# A minibinder against gluconokinase

The target is gluconokinase from Parasitengona, an enzyme that phosphorylates gluconate. The site takes in its phosphate-binding loop and nearby helices and loops, and the binder is a four-helix, 77-residue miniprotein.

Target sequence: MVKVFIVFGPAGCGKTSVATSLAQAFNAPFIEGDTLHSKENIEKMRNGIPLTDNDRWQWLRSIRDNFVKLAQNLNADKLVFVTCSALKLSYRTVLREVGEKNITVAFICLRASRNNLSQRLTNRKGHYMSASMLDSQLEIFEEPKEDEPNVWFVDANQKLEDIISQLKNRINSSIL

Starting binder: QDLSKEEEKEAQKFMNYLIYLEAFGSDDFALKQYEEYKEKYKNSKKQLKKIEAVYDYLQTNGDEEASFKYLNELLKQ

A model of the two together, with the target as the first chain:
Amino acid sequence: MVKVFIVFGPAGCGKTSVATSLAQAFNAPFIEGDTLHSKENIEKMRNGIPLTDNDRWQWLRSIRDNFVKLAQNLNADKLVFVTCSALKLSYRTVLREVGEKNITVAFICLRASRNNLSQRLTNRKGHYMSASMLDSQLEIFEEPKEDEPNVWFVDANQKLEDIISQLKNRINSSIL
Amino acid sequence: QDLSKEEEKEAQKFMNYLIYLEAFGSDDFALKQYEEYKEKYKNSKKQLKKIEAVYDYLQTNGDEEASFKYLNELLKQ
């Protein structure tokens, strides 16, 4: 059974730092979902053409198909870590549709206060936009509810090292 | 500092891409691409001012469609 962990949350939550640290700790592959847009979608972006709902579904299916293909080449009890800003339930639903009995998908929801997220984004040199886009993301964020399967909530107000220690312990308990 | 017409079109395409990456919440990847834009156009005060104006606009609005309209108006100047 290969277990895929999708690390998600709004801007500034630490998705990439958490996912890469876990991948290193478990000697597991890492996929940055934001790099998996098709050439066609990238061309639309570059030309300022609005992406349609279908274009967003195509991107999400590309992320899923990529980690499924990677997982099919792994032994049982291996892990894969993925980042995606999967802020809506419908996005997470697409990512769960793996179609393989030997692959499970779990989501790690990084929760942090608006103030901490804002401070982290403002402290990044030369990148003012992440702070303003935070408010827009928080408004559209469909935080997982109790009936959404396989979601792990993590207090991301903590230091990265503490987040990683807690997740390592929980992941080890889940596979041992 | 003065870019050719083709170079200005490429800079516009790069700015459009950045607007999308920010709208998708692509955090670290968006920052990396923004830094690449700044390095690529480091000798063009015009292009650096344009991307900063776009980012200032996005900070107050966050709507990708409105941001494309704003960028298009900015480029007519």
């Amino acid at each position: 059974m290969v277990k895929v962990f999708i690390v998600f949350g709004p801007a500034g939550c630490g998705k990439t730092s958490v996912a890469t640290s876990l991948a290193q700790a478990f000697n597991a592959p890492f996929i940055e979902g934001d790099t998996l847009h098709s050439k066609e979608n990238i061309e639309k972006m570059r030309n300022g053409i609005p992406l349609t709902d279908n274009d967003r579904w195509q991107w999400l299916r590309s992320i899923r198909d990529n980690f499924v293909k990677l997982a099919q080449n792994l032994n049982a009890d291996k892990l894969v870590f993925v980042t995606c800003s999967a802020l809506k339930l419908s996005y997470r639903t697409v990512l769960r549709e793996v179609g393989e009995k030997n692959i499970t998908v779990a989501f790690i929801c990084l929760r942090a206060s608006r103030n901490n997220l804002s401070q982290r984004l403002t402290n990044r040199k030369g990148h003012y936009m992440s702070a303003s886009m935070l408010d827009s993301q928080l408004e559209i964020f469909e935080e997982p509810k109790e009936d959404e399967p396989n979601v792990w909530f993590v207090d991301a107000n903590q230091k990265l090292e503490d987040i990683i220690s807690q997740l390592k312990n929980r992941i080890n308990s889940s596979i041992l | 500092q003065d870019l050719s017409k083709e170079e200005e079109k490429e800079a516009q395409k790069f700015m459009n891409y950045l607007i999308y990456l920010e709208a998708f919440g692509s955090d670290d990847f968006a920052l990396k691409q923004y830094e690449e834009y700044k390095e690529k156009y480091k000798n063009s005060k015009k292009q650096l001012k344009k991307i900063e104006a776009v980012y200032d606009y996005l900070q107050t609005n966050g709507d990708e469609e409105a941001s494309f309209k704003y960028l298009n108006e900015l480029l007519k100047q």

All structures and changes in binding here are computed, and none has been confirmed by measurement. Each design is built on and compared with the reference, the best binder so far. Substitutions are always in the binder.

## Helix 1 and its neighbours

The predicted interaction between the target and p.Phe14Asp/p.Ala30Thr/p.Tyr34Leu suffers. Asp14 gains a salt bridge to target Arg46, but in helix 2, Leu34 loses the tyrosine's packing on target Gly126 and His127, and Thr30 finds no steady partner. The binder shifts, costing Tyr20 its hydrogen bond to the target's Leu51 backbone.

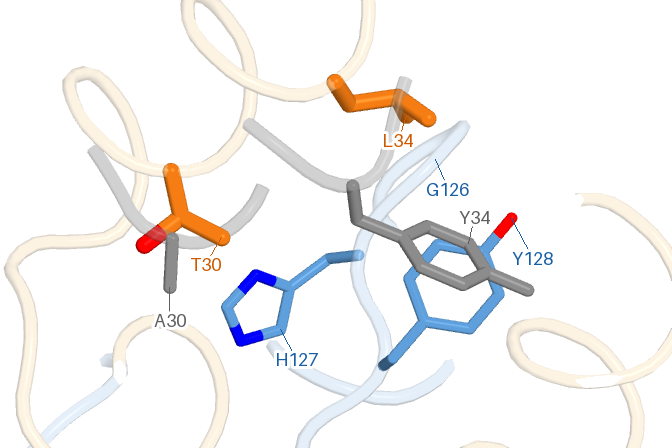
p.Tyr34Leu and p.Ala30Thr near target Gly126, His127 and Tyr128, with old side chains gray, new ones orange and target residues blue. These views use one predicted model apiece and draw its polar contacts as dashes; the text counts only contacts that most of the models share.

Modelled binding for p.Phe14Thr/p.Lys38His/p.Leu58Ala seems weaker than for the reference. No reliable pose emerges, which the old contacts hardly explain: Phe14 and Lys38 only graze the target, and Leu58 bonds to target Ser132 through backbone atoms that alanine retains.

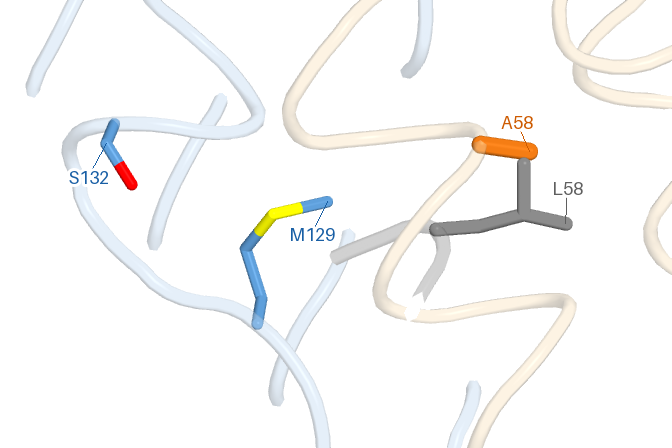
p.Leu58Ala beside target Met129 and Ser132.

Against the reference, p.Tyr17Trp/p.Tyr20Phe/p.Phe24Tyr/p.Glu64Phe ranks far lower for predicted binding. Its placement is uncertain, but it removes both the Tyr20 hydroxyl near target Leu51 and the Glu64 charge paired with target Arg56. The larger rings at 17 and 24 may also fit poorly.

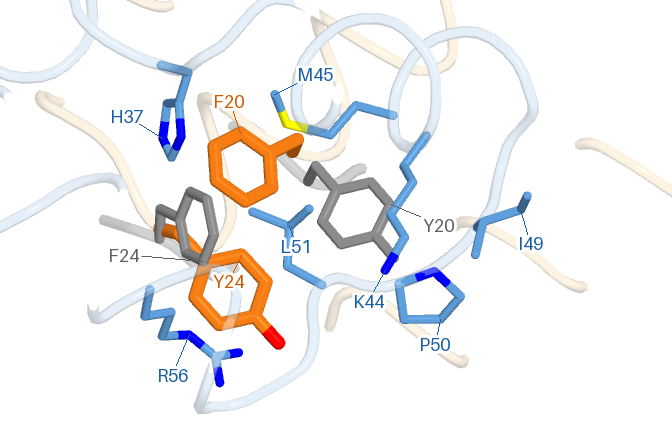
p.Tyr20Phe and p.Phe24Tyr with target His37, Met45, Leu51 and Arg56.

The p.Asn16Phe/p.Tyr20Phe/p.Glu22Tyr/p.Asp28Glu substitutions compromise predicted affinity. The old side chains all make polar contacts, including Asn16 with the target's Arg46 backbone and Glu22 with target His127. With no trustworthy pose, the cost cannot be apportioned.

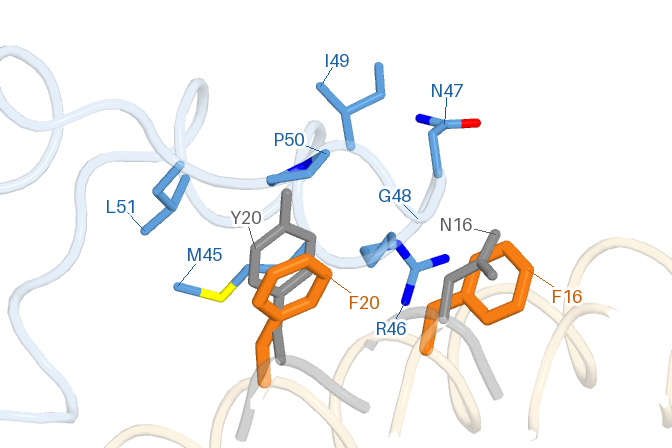
p.Tyr20Phe and p.Asn16Phe along target Met45 to Leu51.

## Helices 2 and 4 and their surroundings

Were the binder to take on p.Asp28Glu/p.Thr60Gly/p.Glu64Met, the predicted result would be a large improvement in binding. Asp28 bonds to target Thr16 and Arg124. Glu28, a methylene longer, gives up that arginine and hydrogen-bonds to the backbone of target Lys15, Thr16 and Ser17, and to the serine side chain. This loop normally cradles phosphate, so a carboxylate plausibly suits it.

In helix 4, Met64 trades the salt bridge with target Arg56 for packing on target Pro50, while Gly60 makes no steady contact. Glu28 also appeared in the previous, weaker design, so the gain belongs to the set, which becomes the reference.

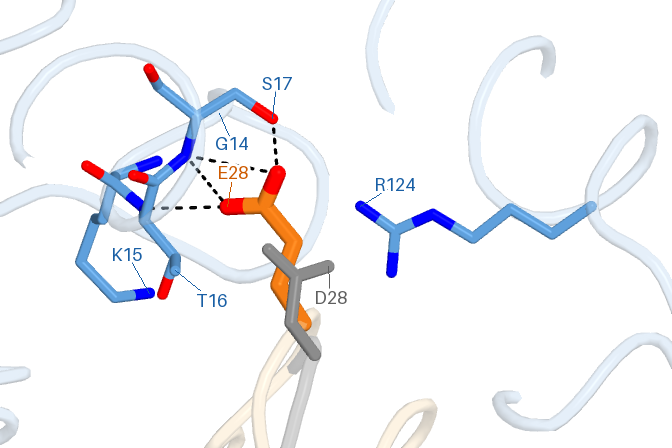
p.Asp28Glu with target Gly14 to Ser17 and Arg124.

The p.Lys13Gln/p.Glu22Gly/p.Ala23Ile/p.Phe68Leu set is predicted to underperform the reference by a wide margin. Gln13 hydrogen-bonds to target Asn47 but loses the lysine's salt bridge to target Glu43. Gly22 and Leu68 give up packing on target Tyr128 and Gly48, and Ile23 moves from target Met133 to Leu134. The pose shifts, loosening Glu28's hold on the phosphate-binding loop.

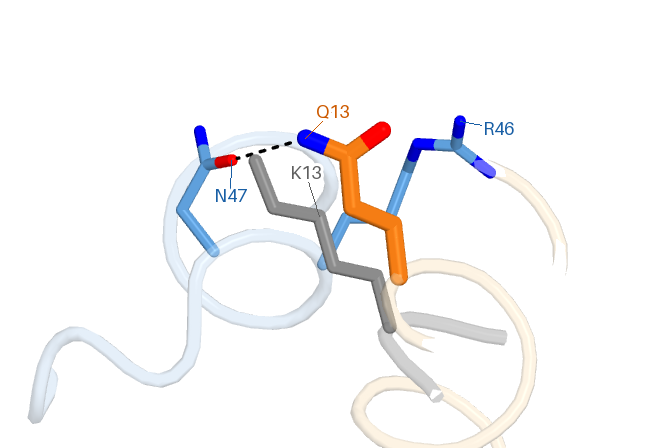
p.Lys13Gln near target Arg46 and Asn47, with the old binder laid onto the new pose.

The computed interaction with p.Asn16Trp/p.Tyr20Met/p.Phe29Lys/p.Glu65Trp suffers badly. The binder cannot be placed with confidence. Tryptophan may be too bulky where Asn16 meets target Arg46 and Gly48, and Lys29 removes a ring that lies on target Glu32, Asp34 and Thr35.

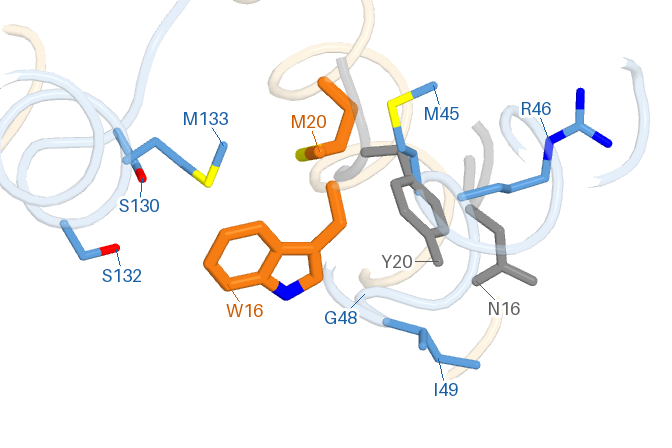
p.Tyr20Met and p.Asn16Trp near target Met45, Arg46, Gly48 and Ile49.

Predicted binding for p.Glu28Asp/p.Phe29His/p.Leu31Phe/p.Glu65Ala seems much weaker, and no dependable pose results. Asp28 presumably returns to its shorter reach into the loop, while the other substitutions alter side chains resting on target Thr35, Tyr128 and Pro50.

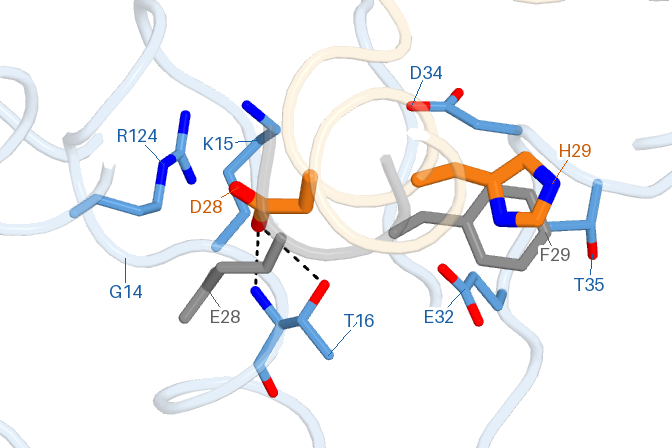
p.Glu28Asp and p.Phe29His with target Lys15, Thr16, Glu32, Asp34 and Thr35.

Beside the reference, p.Tyr17Lys/p.Ala23Ile/p.Glu65Phe ranks far lower for computed binding. The pose is unresolved. Lys17 would put a positive charge where tyrosine lies against target Met45 and Arg46, and the other two add bulk near target Met133 and Pro50.

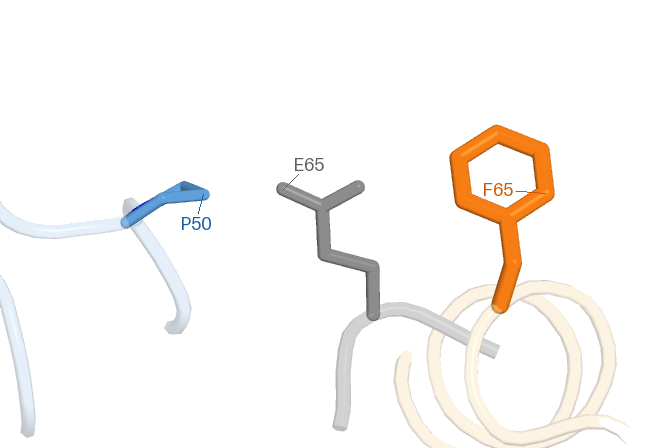
p.Glu65Phe near target Pro50, with the variant laid onto the earlier pose.

The p.Phe29Asn/p.Tyr55Asn/p.Met64Tyr substitutions sharply reduce predicted affinity and leave the placement in doubt. Small amides replace the rings against target Thr35 and Tyr128, probably burying less surface, and a stiffer tyrosine replaces methionine at target Pro50.

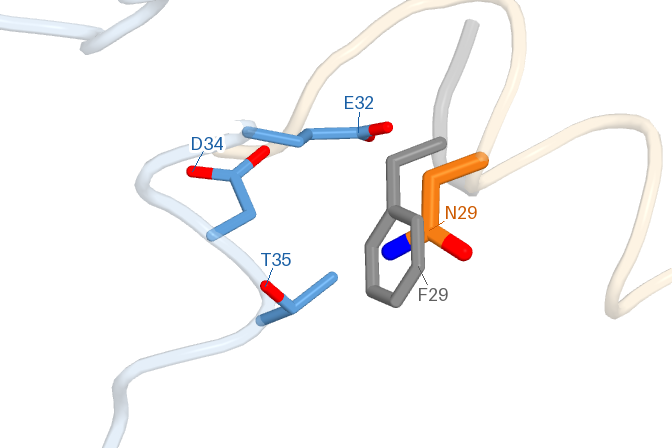
p.Phe29Asn beside target Glu32, Asp34 and Thr35.

With p.Glu28Gln/p.Leu31Ala/p.Glu65Lys, the expected result is a large loss of binding. There is no reliable model to inspect. Gln28 keeps glutamate's length but lacks the charge that should suit a phosphate site, though Ala31 near target Tyr128 and the charge reversal near target Pro50 could also contribute.

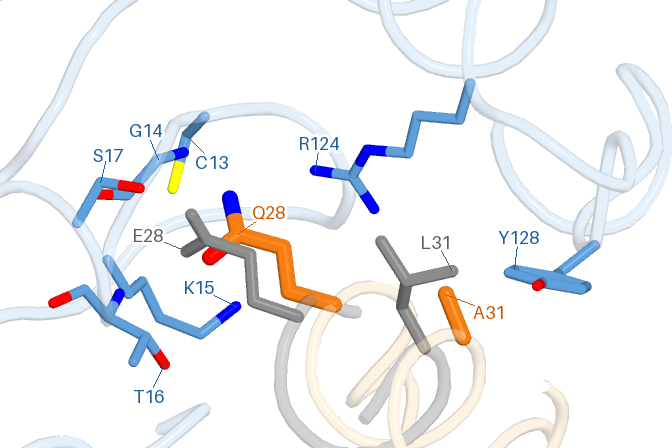
p.Glu28Gln and p.Leu31Ala with target Cys13 to Ser17, Arg124 and Tyr128, the variant laid onto the earlier pose.

## The C-terminal end of helix 1

The p.Lys13Tyr/p.Glu22Met/p.Phe24Ser/p.Tyr55Met set falls far short of the reference in predicted binding. Tyr13 still lies on target Arg46 but cannot form the salt bridge to target Glu43. Positions 22 and 55 both let go of target Tyr128, and Ser24, like the phenylalanine, only brushes the target.

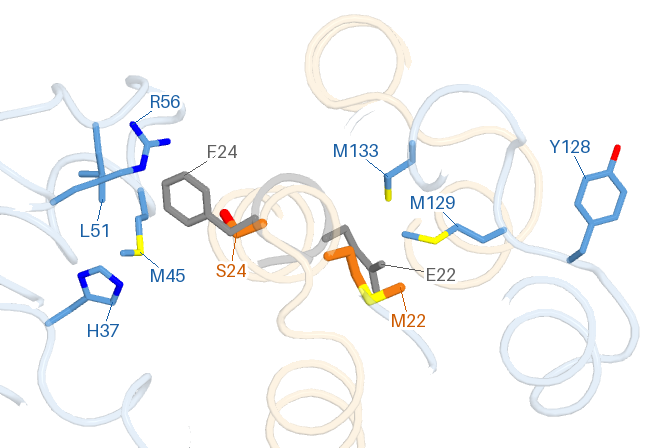
p.Glu22Met and p.Phe24Ser with target His37, Arg56, Tyr128, Met129 and Met133.

The modelled interaction with p.Glu22Asp/p.Lys38Arg/p.Phe68Glu suffers severely. Asp22 keeps target Tyr128 and adds a hydrogen bond to the target's Met129 backbone, while position 38 stays out of steady contact. Glu68, however, loses the ring's packing on target Gly48, and the binder shifts, pulling Leu58 off target Met133.

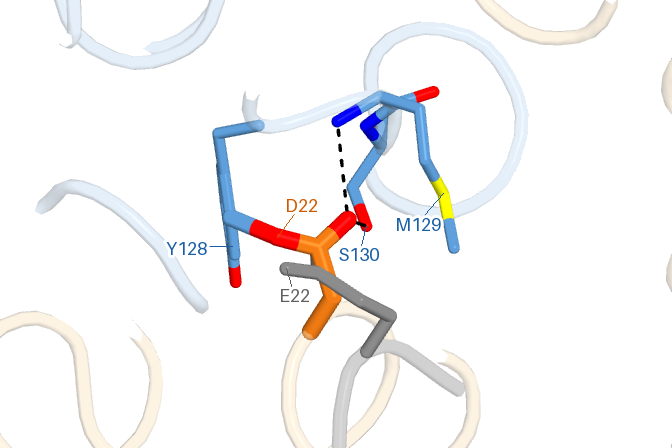
p.Glu22Asp beside target Tyr128, Met129 and Ser130.

Computed binding for p.Glu22Lys/p.Phe24Arg/p.Phe29Lys/p.Gln59Leu seems far weaker. The binder docks differently, with Arg24 on target Thr35, neither new lysine in steady contact, and Leu59 away from target Ser130. The added positive charge may be unwelcome near target Lys15, Arg56 and Arg124.

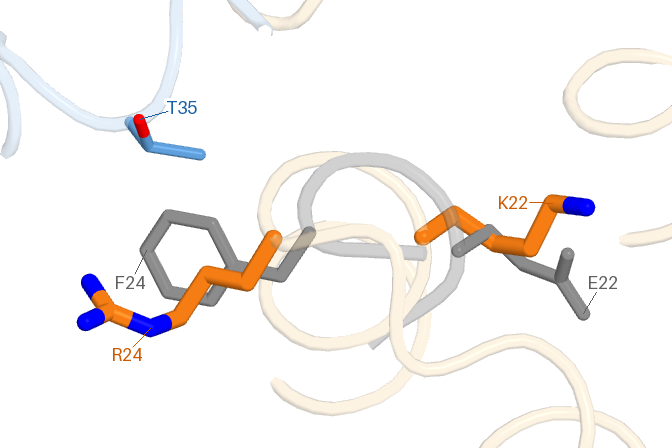
p.Phe24Arg and p.Glu22Lys with target Thr35, the old binder laid onto the new pose.

## The target's Met45 to Leu51 stretch and the flanking contacts

Compared with the reference, p.Asn16His/p.Tyr20Trp/p.Tyr55Phe/p.Glu65Phe ranks much lower for predicted binding. No convincing pose is found. Larger side chains at 16, 20 and 65 may crowd the target between Met45 and Leu51, while Phe55 drops a hydroxyl near target Tyr128.

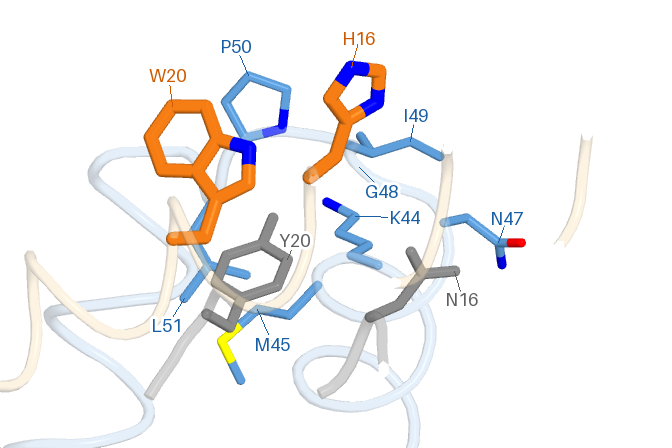
p.Tyr20Trp and p.Asn16His along target Lys44, Met45 and Asn47 to Leu51.

The p.Tyr20Ile/p.Glu28Asp/p.Gln33Lys/p.Gly60Thr substitutions greatly compromise predicted affinity, and the pose is again uncertain. Gln33 and Gly60 have no steady contacts to lose. Suspicion falls on the shortened acid at 28 or the replacement of Tyr20 against target Met45 and Leu51.

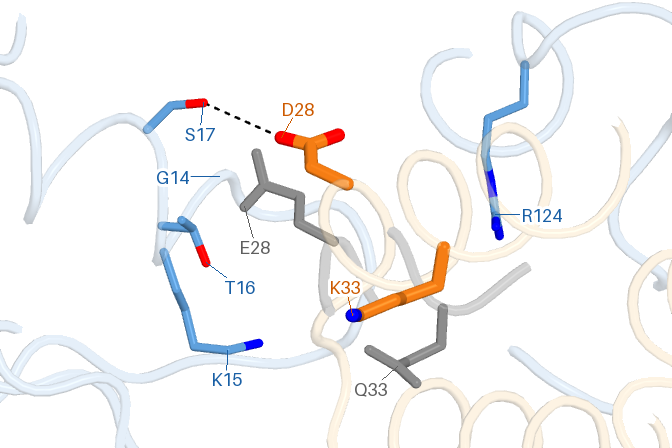
p.Glu28Asp and p.Gln33Lys with target Gly14 to Ser17 and Arg124.

Were the binder to adopt p.Tyr20Ile/p.Phe24Glu/p.Gln47Met/p.Asn61Thr, predicted binding would improve. Ile20 keeps target Met45 and exchanges Leu51 for Gly48, Ile49 and Pro50, a largely nonpolar patch suited to a branched aliphatic side chain. Where Phe24 only skimmed the surface, Glu24 forms a salt bridge with target Arg56 and a backbone hydrogen bond to target Ser85. Met47 and Thr61 make little or no contact.

No single substitution is isolated, but Ile20 is evidently tolerated here, which suggests the previous design's trouble lay elsewhere. This set becomes the reference.

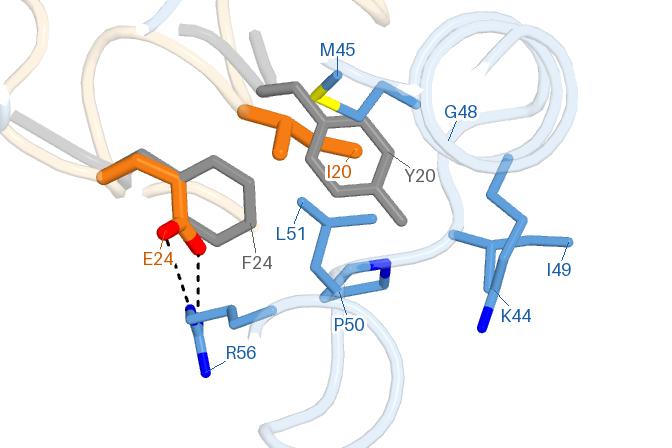
p.Tyr20Ile and p.Phe24Glu with target Met45, Gly48 to Leu51 and Arg56.

The p.Lys13Glu/p.Phe29Leu/p.Leu58Asn set is predicted to trail the reference by far, with no secure pose. Glu13 would face target Glu43 with a like charge, Leu29 lacks the ring against target Thr35, and Asn58 puts a polar group against target Met133.

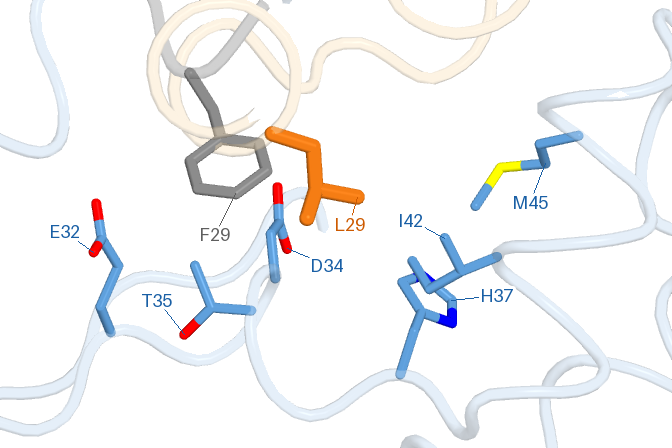
p.Phe29Leu near target Glu32, Asp34, Thr35 and His37.

## The whole interface

The best design carries p.Tyr20Ile/p.Phe24Glu/p.Asp28Glu/p.Gln47Met/p.Thr60Gly/p.Asn61Thr/p.Glu64Met. Its interface is modelled with confidence, and its predicted binding is far better than the starting binder's.

Final binder: QDLSKEEEKEAQKFMNYLIILEAEGSDEFALKQYEEYKEKYKNSKKMLKKIEAVYDYLQGTGDMEASFKYLNELLKQ

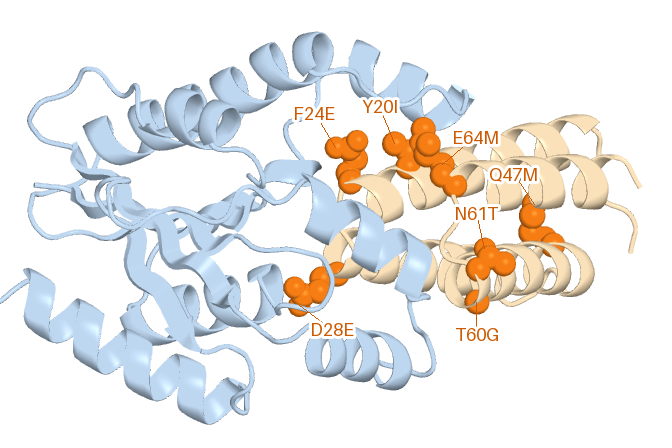
The final complex, target pale blue and binder pale orange, with side chains that differ from the start as orange spheres.

The predictions favor acids facing the target's phosphate-binding loop and basic residues: Glu28 at the loop backbone, Asp27 at target Arg124 and Glu24 at target Arg56. Along helix 1, they favor Glu10 and Lys13 paired with target Arg46 and Glu43, Asn16 bonded to the target backbone, and Tyr17 on target Met45. Nonpolar packing completes the interface, with Ile20, Met64 and Phe68 over target Gly48 to Pro50, Phe29 against target Thr35, and Ala23 and Leu58 on target Met133.

They disfavor shortening or neutralizing Glu28, removing the charge of Lys13, replacing Phe29 or Phe68, placing rings at 16, and adding positive charge at 22 or 24. Every substitution came with others, so these preferences remain inferences from combinations.